The target is a lactococcin 972 family bacteriocin from Lentilactobacillus.

Target sequence: MKTRILTATATLALGLEIGLAYTPSTHAATWHRGTPKALRGNWRDSTHKVWFHIRKSEIDMYKSYTPGGKFGQGYNRLKYKYVGHHTYKFKMFDMKYRHYTTDTWRYVNHNLLYHGGLFYRY

Starting minibinder sequence: DIVSAIIEELREGPPRDVRLRKRRDAPEPRLEIVDSRGTILSFFEIDSEALAREAFARARAYLAARR

Backbone model:
């Protein structure tokens, strides 16, 4: 059993909770493929100069317009884990610079995401 | 302008190529910058098909002259 979150709030109990209940899983912070469902959608910052589309297994980031169009880049090979306090850690492949990177995103609520600044669902 | 931005993106970094994608259902054409394996590194969404064809032709000419 993973995780050993004791408090759980909750759940603790855990699995069929009763049967597995008291072992804190080892840390349910195992890495999962893709992105958390709650974070999926379209997000933009307050200046409207940066936005992302978070999909099941890709994130596209868009920076700005130039006359005639707009520039974007992608991240794939995503993995995430929940690390408590509405916060998710990601590992993902930056397709432009061709290396893995990690990042931390905090899901404040359905319409508000913190990632180095505030992003609003749109 | 978008053509200059594309050429600037192609000028830096490892060897790259371009592909123009148009889909029946897509609202704007997309010029993709790809590596030698065809992996998309970045892309531009271009406001009109005519501009996309021009940008693609000029990007290909730039790459050909560079090589």
């Amino acid at each position: 059993m993973k995780t050993r979150i004791l408090t759980a709030t909750a759940t603790l109990a855990l699995g069929l909770e009763i049967g597995l209940a008291y072992t804190p899983s080892t840390h349910a912070a195992t890495w999962h493929r893709g992105t958390p469902k709650a974070l999926r959608g379209n997000w933009r910052d307050s200046t409207h100069k940066v936005w992302f589309h978070i999909r099941k297994s890709e994130i596209d980031m868009y920076k700005s317009y130039t006359p005639g169009g707009k520039f974007g880049q992608g991240y794939n090979r995503l993995k995430y884990k929940y690390v408590g306090h509405h916060t998710y850690k990601f590992k993902m492949f930056d397709m432009k610079y061709r290396h893995y990177t990690t990042d931390t995103w905090r899901y404040v609520n359905h319409n508000l995401l913190y990632h180095g600044g505030l992003f609003y669902r749109y | 302008d978008i053509v200059s931005a594309i050429i600037e993106e192609l000028r830096e970094g490892p060897p790259r190529d371009v592909r123009l994608r148009k889909r029946r259902d897509a609202p704007e054409p997309r010029l993709e910058i790809v590596d030698s394996r065809g992996t998309i590194l970045s892309f531009f969404e271009i406001d009109s098909e005519a501009l996309a064809r021009e940008a693609f032709a000029r990007a290909r000419a730039y790459l050909a002259a560079r090589r």

Every structure and outcome here is a computed prediction, and none has been checked by experiment.

With the binder's leucine 51 changed to serine, is the design predicted to hold on to the target more tightly? Prediction: Seemingly not; its grip loosens greatly. In the starting design, our first incumbent, Leu51 sits in the second helix and rests against the target's Gly68. With serine, no reliable bound arrangement emerges. Glycine has no side chain, so covering it may take a bulky, nonpolar partner, and serine is small and polar.

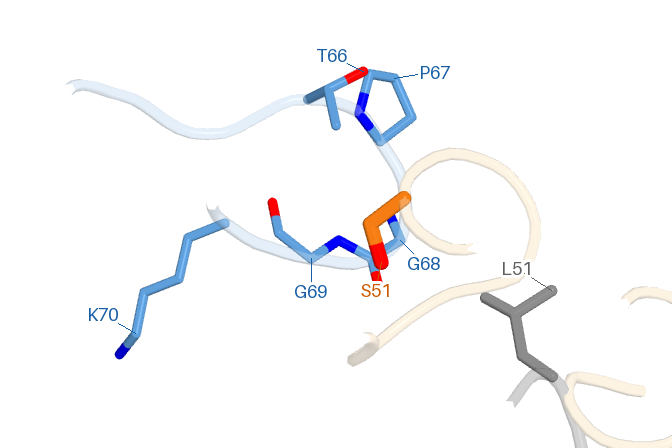
Leucine 51 to serine, overlaid on the earlier pose near target residues Thr66 to Lys70, with the old side chain gray, the new one orange and the target's residues blue. Dashes in these pictures mark polar contacts in a single prediction; the description keeps to bonds found in a majority of the models.

With phenylalanine 43 changed to lysine, is modelled binding tightened or loosened? Prediction: Seemingly neither, so the incumbent stays. Phe43, on the binder's third strand, lies against the target's Asp60, Tyr62, Gly72 and Gln73, and its backbone hydrogen bonds to Gly72. Lysine keeps that bond, forms salt bridges with the target's Glu58 and Asp60, and reaches Gly74 and Met95. The charge pairing may roughly repay the lost aromatic packing.

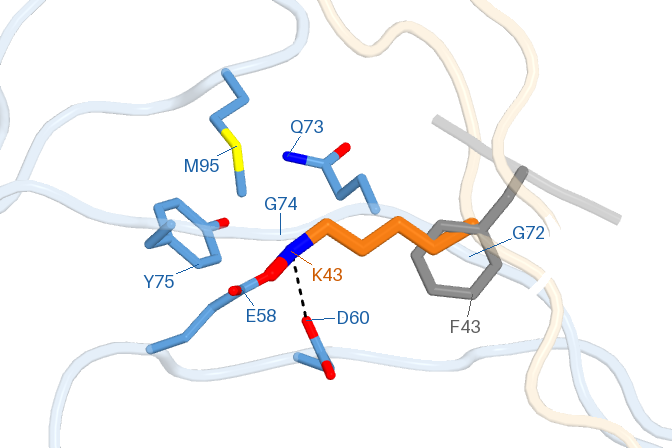
Phenylalanine 43 to lysine, with target residues including Glu58, Asp60, Gly72 and Met95.

What does leucine 51 to phenylalanine do to predicted affinity? Prediction: Leaves it about where it was, and leucine stays. The ring covers the target's Gly68 as leucine did, although the binder's Ile2 loses some of its hold on the target's Thr66 and Pro67. Taken with the serine result, this suggests that nonpolar bulk matters more here than exact shape.

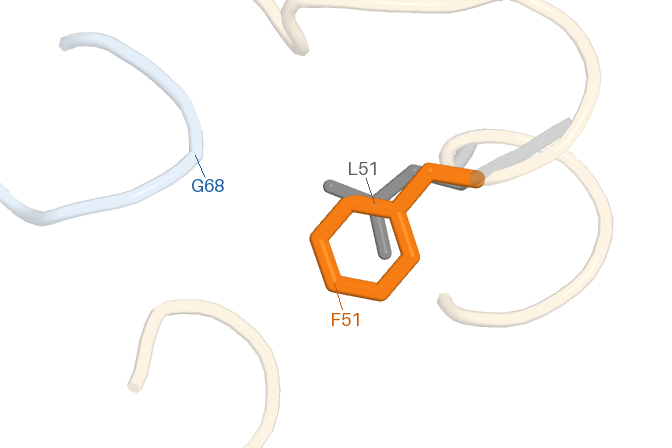
Leucine 51 to phenylalanine beside the target's Gly68, with the old binder overlaid on the new pose.

Does the phenylalanine 44 to glutamate variant grip the modelled target more tightly? Prediction: Seemingly not; its grip is far looser. Phe44, on the binder's third strand, lies against the target's Phe71, and with glutamate the complex cannot be placed with confidence. A charged carboxylate is probably a poor replacement for one aromatic ring meeting another.

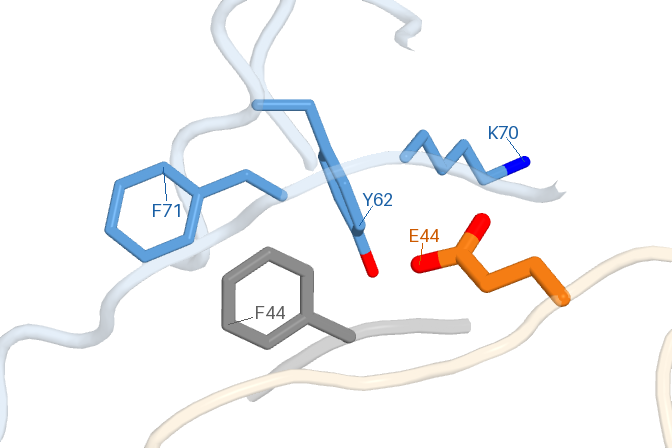
Phenylalanine 44 to glutamate, overlaid on the earlier pose by the target's Tyr62, Lys70 and Phe71.

With glutamate 28 changed to tyrosine, is predicted binding tightened or loosened? Prediction: Tightened, by the look of it, and this becomes the incumbent. Neither side chain at this binder loop position keeps in touch with the target. Elsewhere, the binder's Asp25 gains a salt bridge with the target's Arg55 and its Ala5 meets the target's Tyr65, while its Ile2 leaves Thr66. The effect is presumably indirect, perhaps through the shape of the loop.

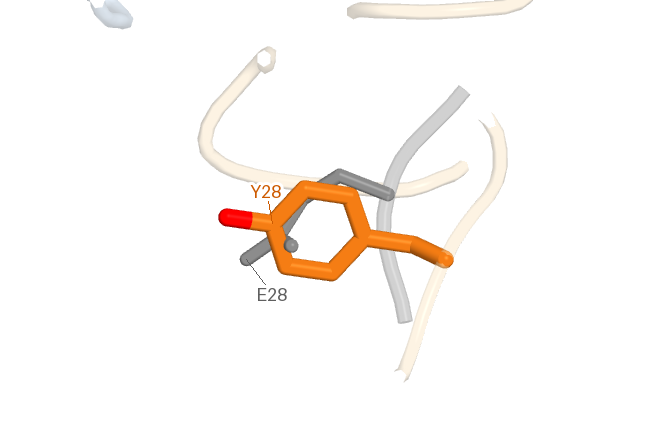
Glutamate 28 to tyrosine, with no target residue near enough to be drawn.

What does phenylalanine 43 to histidine do to computed affinity? Prediction: Reduces it sharply. The incumbent's Phe43 spans the target's Asp60, Tyr62 and Gly72 to Gly74, whereas histidine yields no dependable complex. Its smaller, more polar ring may offer neither the packing of phenylalanine nor the reach and steady charge of lysine.

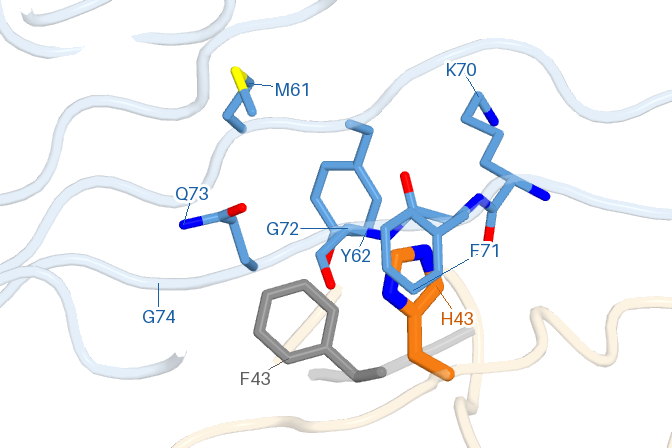
Phenylalanine 43 to histidine, overlaid on the earlier pose near the target's Tyr62 and Lys70 to Gly74.

Is the alanine 5 to isoleucine variant expected to hold on more tightly? Prediction: Seemingly not; its grip loosens. Ala5, in the binder's first helix, touches the target's Tyr65, and isoleucine touches Thr66 as well. The added contact does not explain the decline, though a branched side chain may fit this spot less comfortably than a small one.

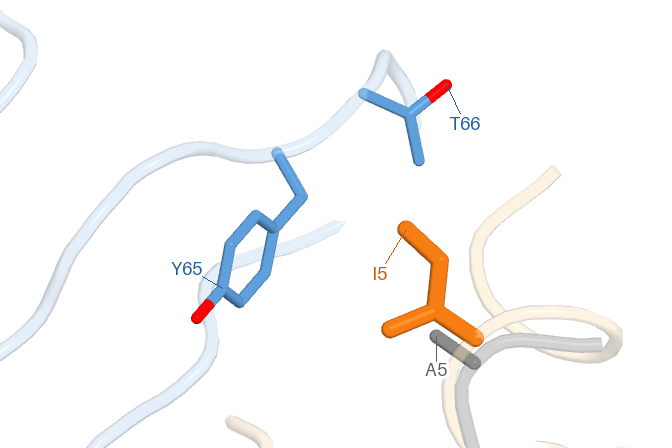
Alanine 5 to isoleucine beside the target's Tyr65 and Thr66.

With leucine 41 to glutamate, phenylalanine 44 to glutamine and glutamate 45 to glutamine together, is modelled binding tightened or loosened? Prediction: Greatly loosened, by the look of it. All three lie on the binder's third strand. Leu41 only grazes the target's Gln73, Met95 and Lys96, Phe44 meets its Phe71, and Glu45 hydrogen bonds to its Tyr62 and pairs backbones with its Lys70. The variant finds no convincing placement. Losing Phe44 is a plausible cause, given the earlier glutamate result, but this round cannot separate the substitutions.

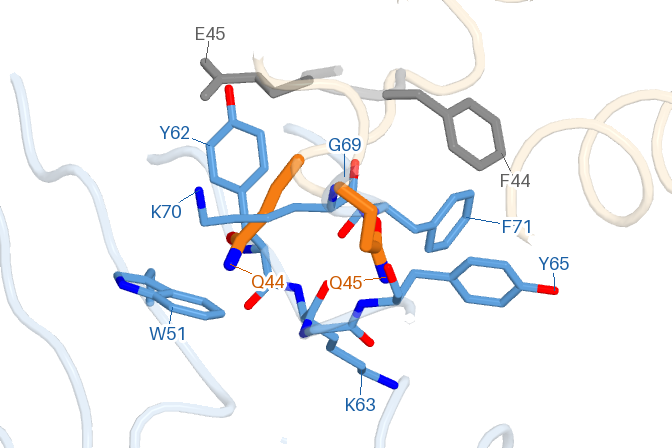
Phenylalanine 44 to glutamine and glutamate 45 to glutamine, overlaid on the earlier pose near target residues including Tyr62, Lys70 and Phe71.

What do arginine 23 to threonine, threonine 39 to aspartate and isoleucine 46 to threonine do to predicted affinity? Prediction: They reduce it. The binder's loop residue 23 gives up its salt bridges with the target's Glu58 and Asp60, while loop residue 39 still only brushes the target's Arg98. On the third strand, Ile46 skimmed the target's Gly68 and Gly69; threonine hydrogen bonds to the Gly68 backbone, but the binder's Leu51 no longer covers that glycine. The losses may outweigh the new bond, though no single substitution can be blamed.

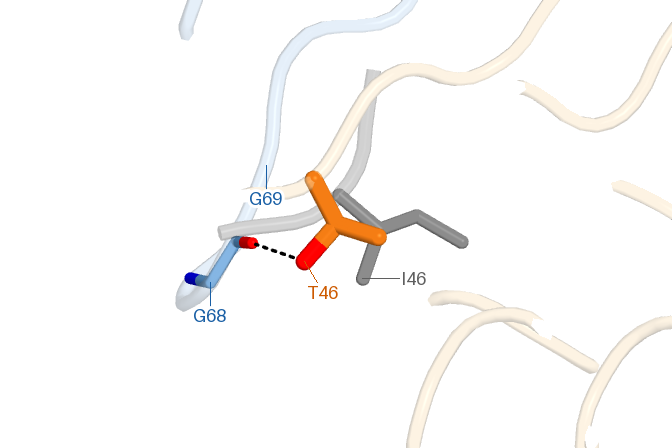
Isoleucine 46 to threonine beside the target's Gly68 and Gly69.

Does the glutamate 9 to histidine variant hold the modelled target more tightly? Prediction: Seemingly yes, and it becomes the incumbent. Glu9, in the binder's first helix, lies against the target's Phe71 and forms a salt bridge with its Lys96. Histidine keeps only the Phe71 contact, where a ring may be the better partner. Shifts elsewhere could also contribute: the binder's Ile2 regains the target's Thr66, its Thr39 hydrogen bonds to Arg98, and its Asp25 trades Arg55 for the backbone of Lys56, although its Ala5 leaves Tyr65.

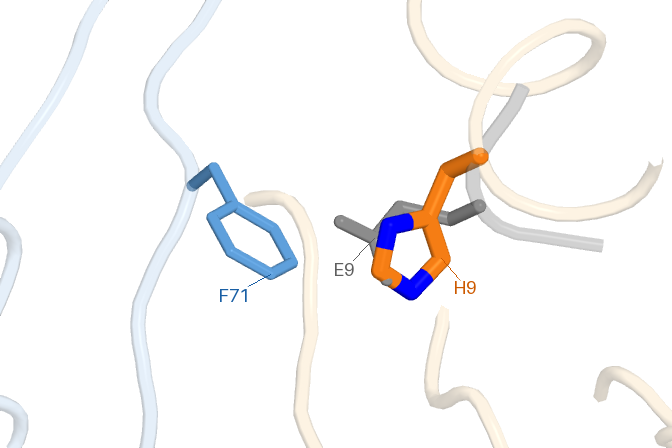
Glutamate 9 to histidine beside the target's Phe71, with the old binder overlaid on the new pose.

With glycine 13 changed to leucine, is computed binding tightened or loosened? Prediction: Loosened a great deal, by the look of it. Gly13, in a binder loop, has no lasting contact with the target, while leucine reaches the target's Lys96. Other contacts appear too, but the binder's Ile2 loses the target's Thr66 and its Arg23 loses the salt bridge to Glu58. Glycine permits backbone angles that leucine resists, so the loop may depend on it.

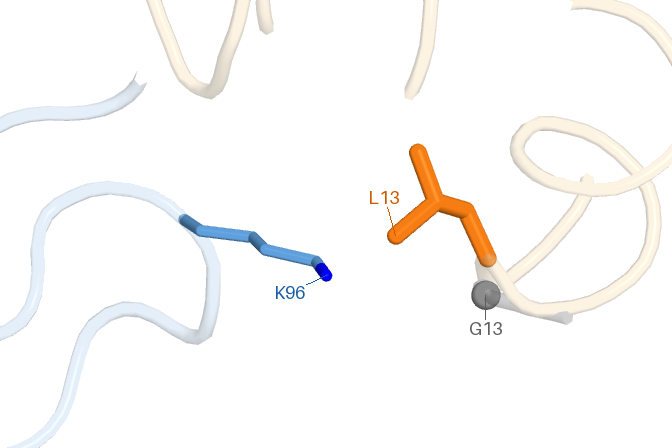
Glycine 13 to leucine beside the target's Lys96, with the old binder overlaid on the new pose.

What does threonine 39 to isoleucine do to predicted affinity? Prediction: Reduces it. The binder's Thr39 both rests against the target's Arg98 and hydrogen bonds to it. Isoleucine keeps the packing but has no hydroxyl for the bond, and the binder's Asp25 also lets go of the target's Lys56 backbone. Those polar links seem useful in this incumbent.

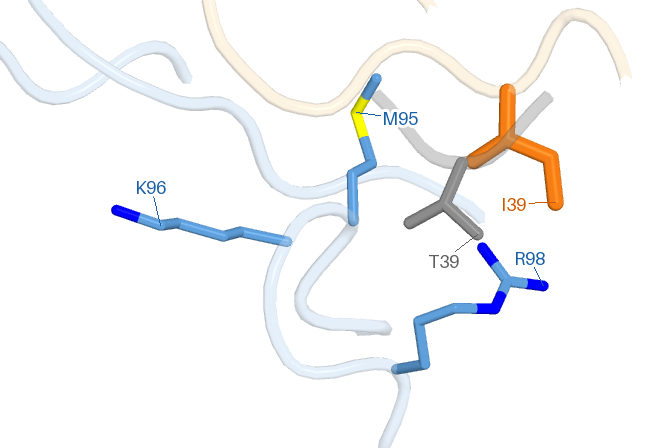
Threonine 39 to isoleucine near the target's Met95, Lys96 and Arg98.

Is a variant with arginine 23 to serine, threonine 39 to isoleucine and isoleucine 40 to tyrosine expected to hold on more tightly? Prediction: Seemingly yes, and all three pass into the new incumbent. Among these binder loop residues, Ser23 hydrogen bonds to the target's Glu58, giving up arginine's salt bridges with Glu58 and Asp60 but also its unfavorable closeness to Arg55. The neighboring Arg24 and Asp25 gain contacts along the target's Lys56 to Glu58. Tyr40 keeps isoleucine's contact with the target's Met95, extends to Lys96 and hydrogen bonds to the Gly74 backbone. Ile39 now hardly meets the target's Arg98. Since it was a setback alone, the gain probably comes from the other substitutions, in unknown shares.

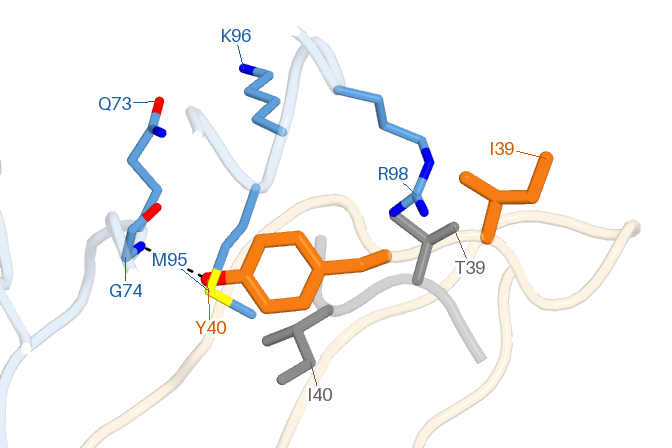
Isoleucine 40 to tyrosine and threonine 39 to isoleucine, with the target's Gln73, Gly74, Met95, Lys96 and Arg98.

With phenylalanine 43 changed to arginine, is modelled binding tightened or loosened? Prediction: Much loosened, by the look of it. Like lysine, arginine gives up the ring's packing, keeps the backbone bond to the target's Gly72 and forms salt bridges with its Glu58 and Asp60. Now, however, the binder's Arg24 and Asp25 lose their backbone bonds to Glu58. Arginine may compete with that loop, which had not settled there when lysine was tried.

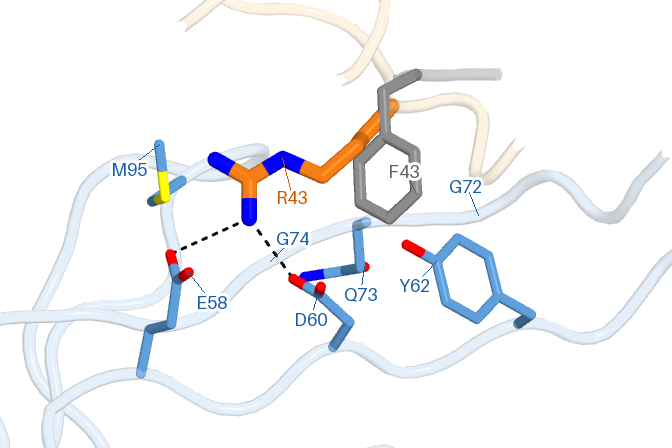
Phenylalanine 43 to arginine, with target residues including Glu58, Asp60, Tyr62 and Met95.

What do tyrosine 40 to tryptophan, phenylalanine 43 to glutamate and isoleucine 46 to valine do to computed affinity? Prediction: They reduce it steeply, leaving no trustworthy model of the complex. Tryptophan lacks the hydroxyl that likely links Tyr40 to the target's Gly74, glutamate would put negative charge by the target's Asp60, and valine shortens a side chain near its Gly68 and Gly69. Any of these could contribute.

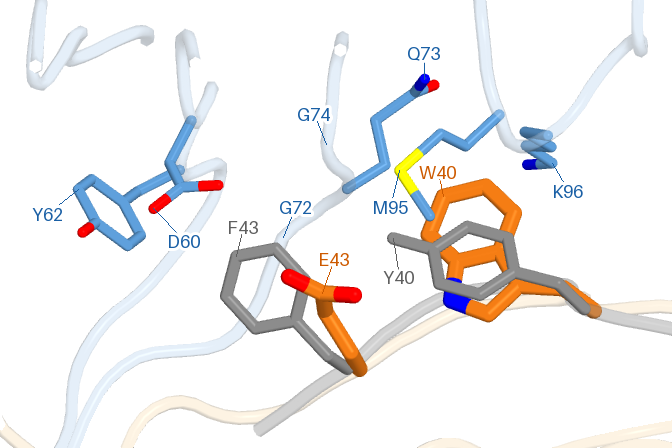
Phenylalanine 43 to glutamate and tyrosine 40 to tryptophan, overlaid on the earlier pose near target residues including Asp60, Tyr62, Gly74 and Met95.

Does the isoleucine 46 to glutamine variant grip the modelled target more tightly? Prediction: Seemingly not; its grip is far weaker. Ile46 only skims the target's Gly68 and Gly69, yet with glutamine no clear bound arrangement is found. Such light contact does not account for the loss. Isoleucine may instead support the binder's own strand and core, although threonine and valine were never tried alone to test that.

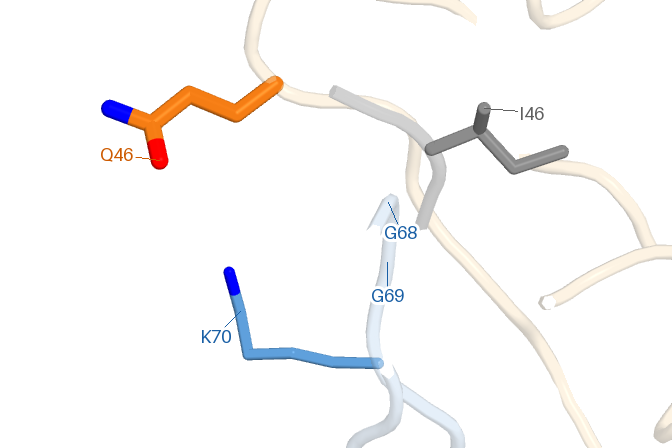
Isoleucine 46 to glutamine, overlaid on the earlier pose by the target's Gly68, Gly69 and Lys70.

With isoleucine 2 changed to tyrosine, is predicted binding tightened or loosened? Prediction: Loosened severely, by the look of it. Ile2, in the binder's first helix, nestles against the target's Thr66, Gly68 and Gly69 and shares a backbone hydrogen bond with Pro67. Tyrosine merely grazes Pro67. Despite some new packing elsewhere, the binder's Glu45 loses its salt bridge to the target's Lys70 and its Ser42 leaves Phe71. The ring may be too large for this turn, shifting the whole binder.

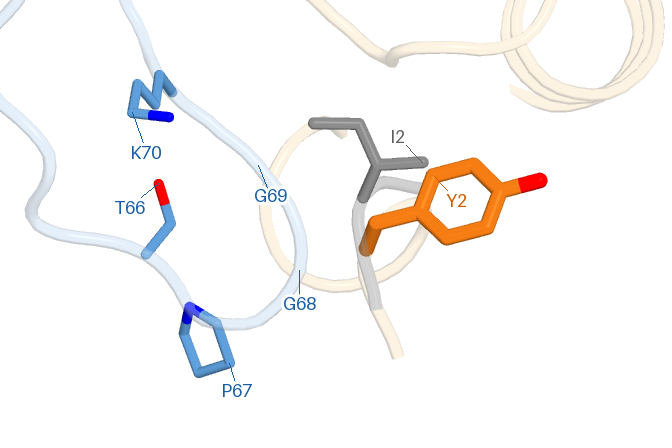
Isoleucine 2 to tyrosine beside target residues Thr66 to Lys70.

The best design overall carries glutamate 9 to histidine, arginine 23 to serine, glutamate 28 to tyrosine, threonine 39 to isoleucine and isoleucine 40 to tyrosine. It is predicted to bind far better than the start, with a confidently modelled interface.

Final sequence: DIVSAIIEHLREGPPRDVRLRKSRDAPYPRLEIVDSRGIYLSFFEIDSEALAREAFARARAYLAARR

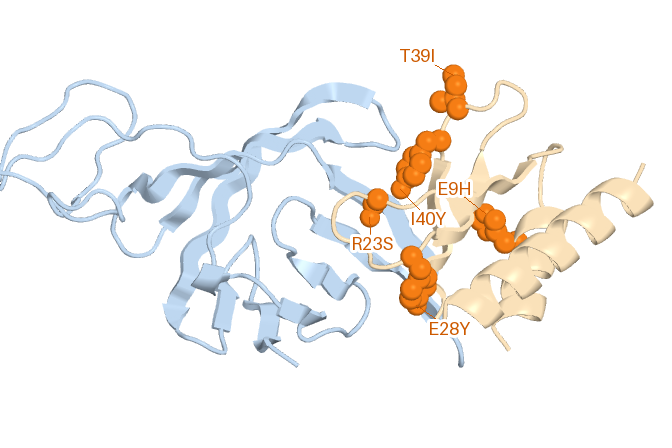
The final complex, with the target pale blue, the binder pale orange and the side chains that differ from the start as orange spheres.

The predictions favor a binder that lays a strand along the target's Gly68 to Gly72, with backbone hydrogen bonds from binder positions 43, 45 and 47. They favor phenylalanine at 43 over the target's Asp60 and Tyr62, phenylalanine at 44 and histidine at 9 against its Phe71, and a compact hydrophobic side chain at 2 by its Thr66 to Gly69. At the edges, the best design uses Glu45 to meet the target's Arg55, Tyr62 and Lys70, Tyr40 to meet its Gly74, Met95 and Lys96, and a polar loop at 23 to 25 to hydrogen bond around its Glu58.

Positions with little target contact matter too: the predictions prefer alanine at 5, glycine at 13, tyrosine at 28, isoleucine at 46 and nonpolar bulk at 51. They argue against polar replacements at 44, 46 and 51, added bulk at 2, 5 and 13, and giving up the phenylalanine at 43, where even new salt bridges at best break even.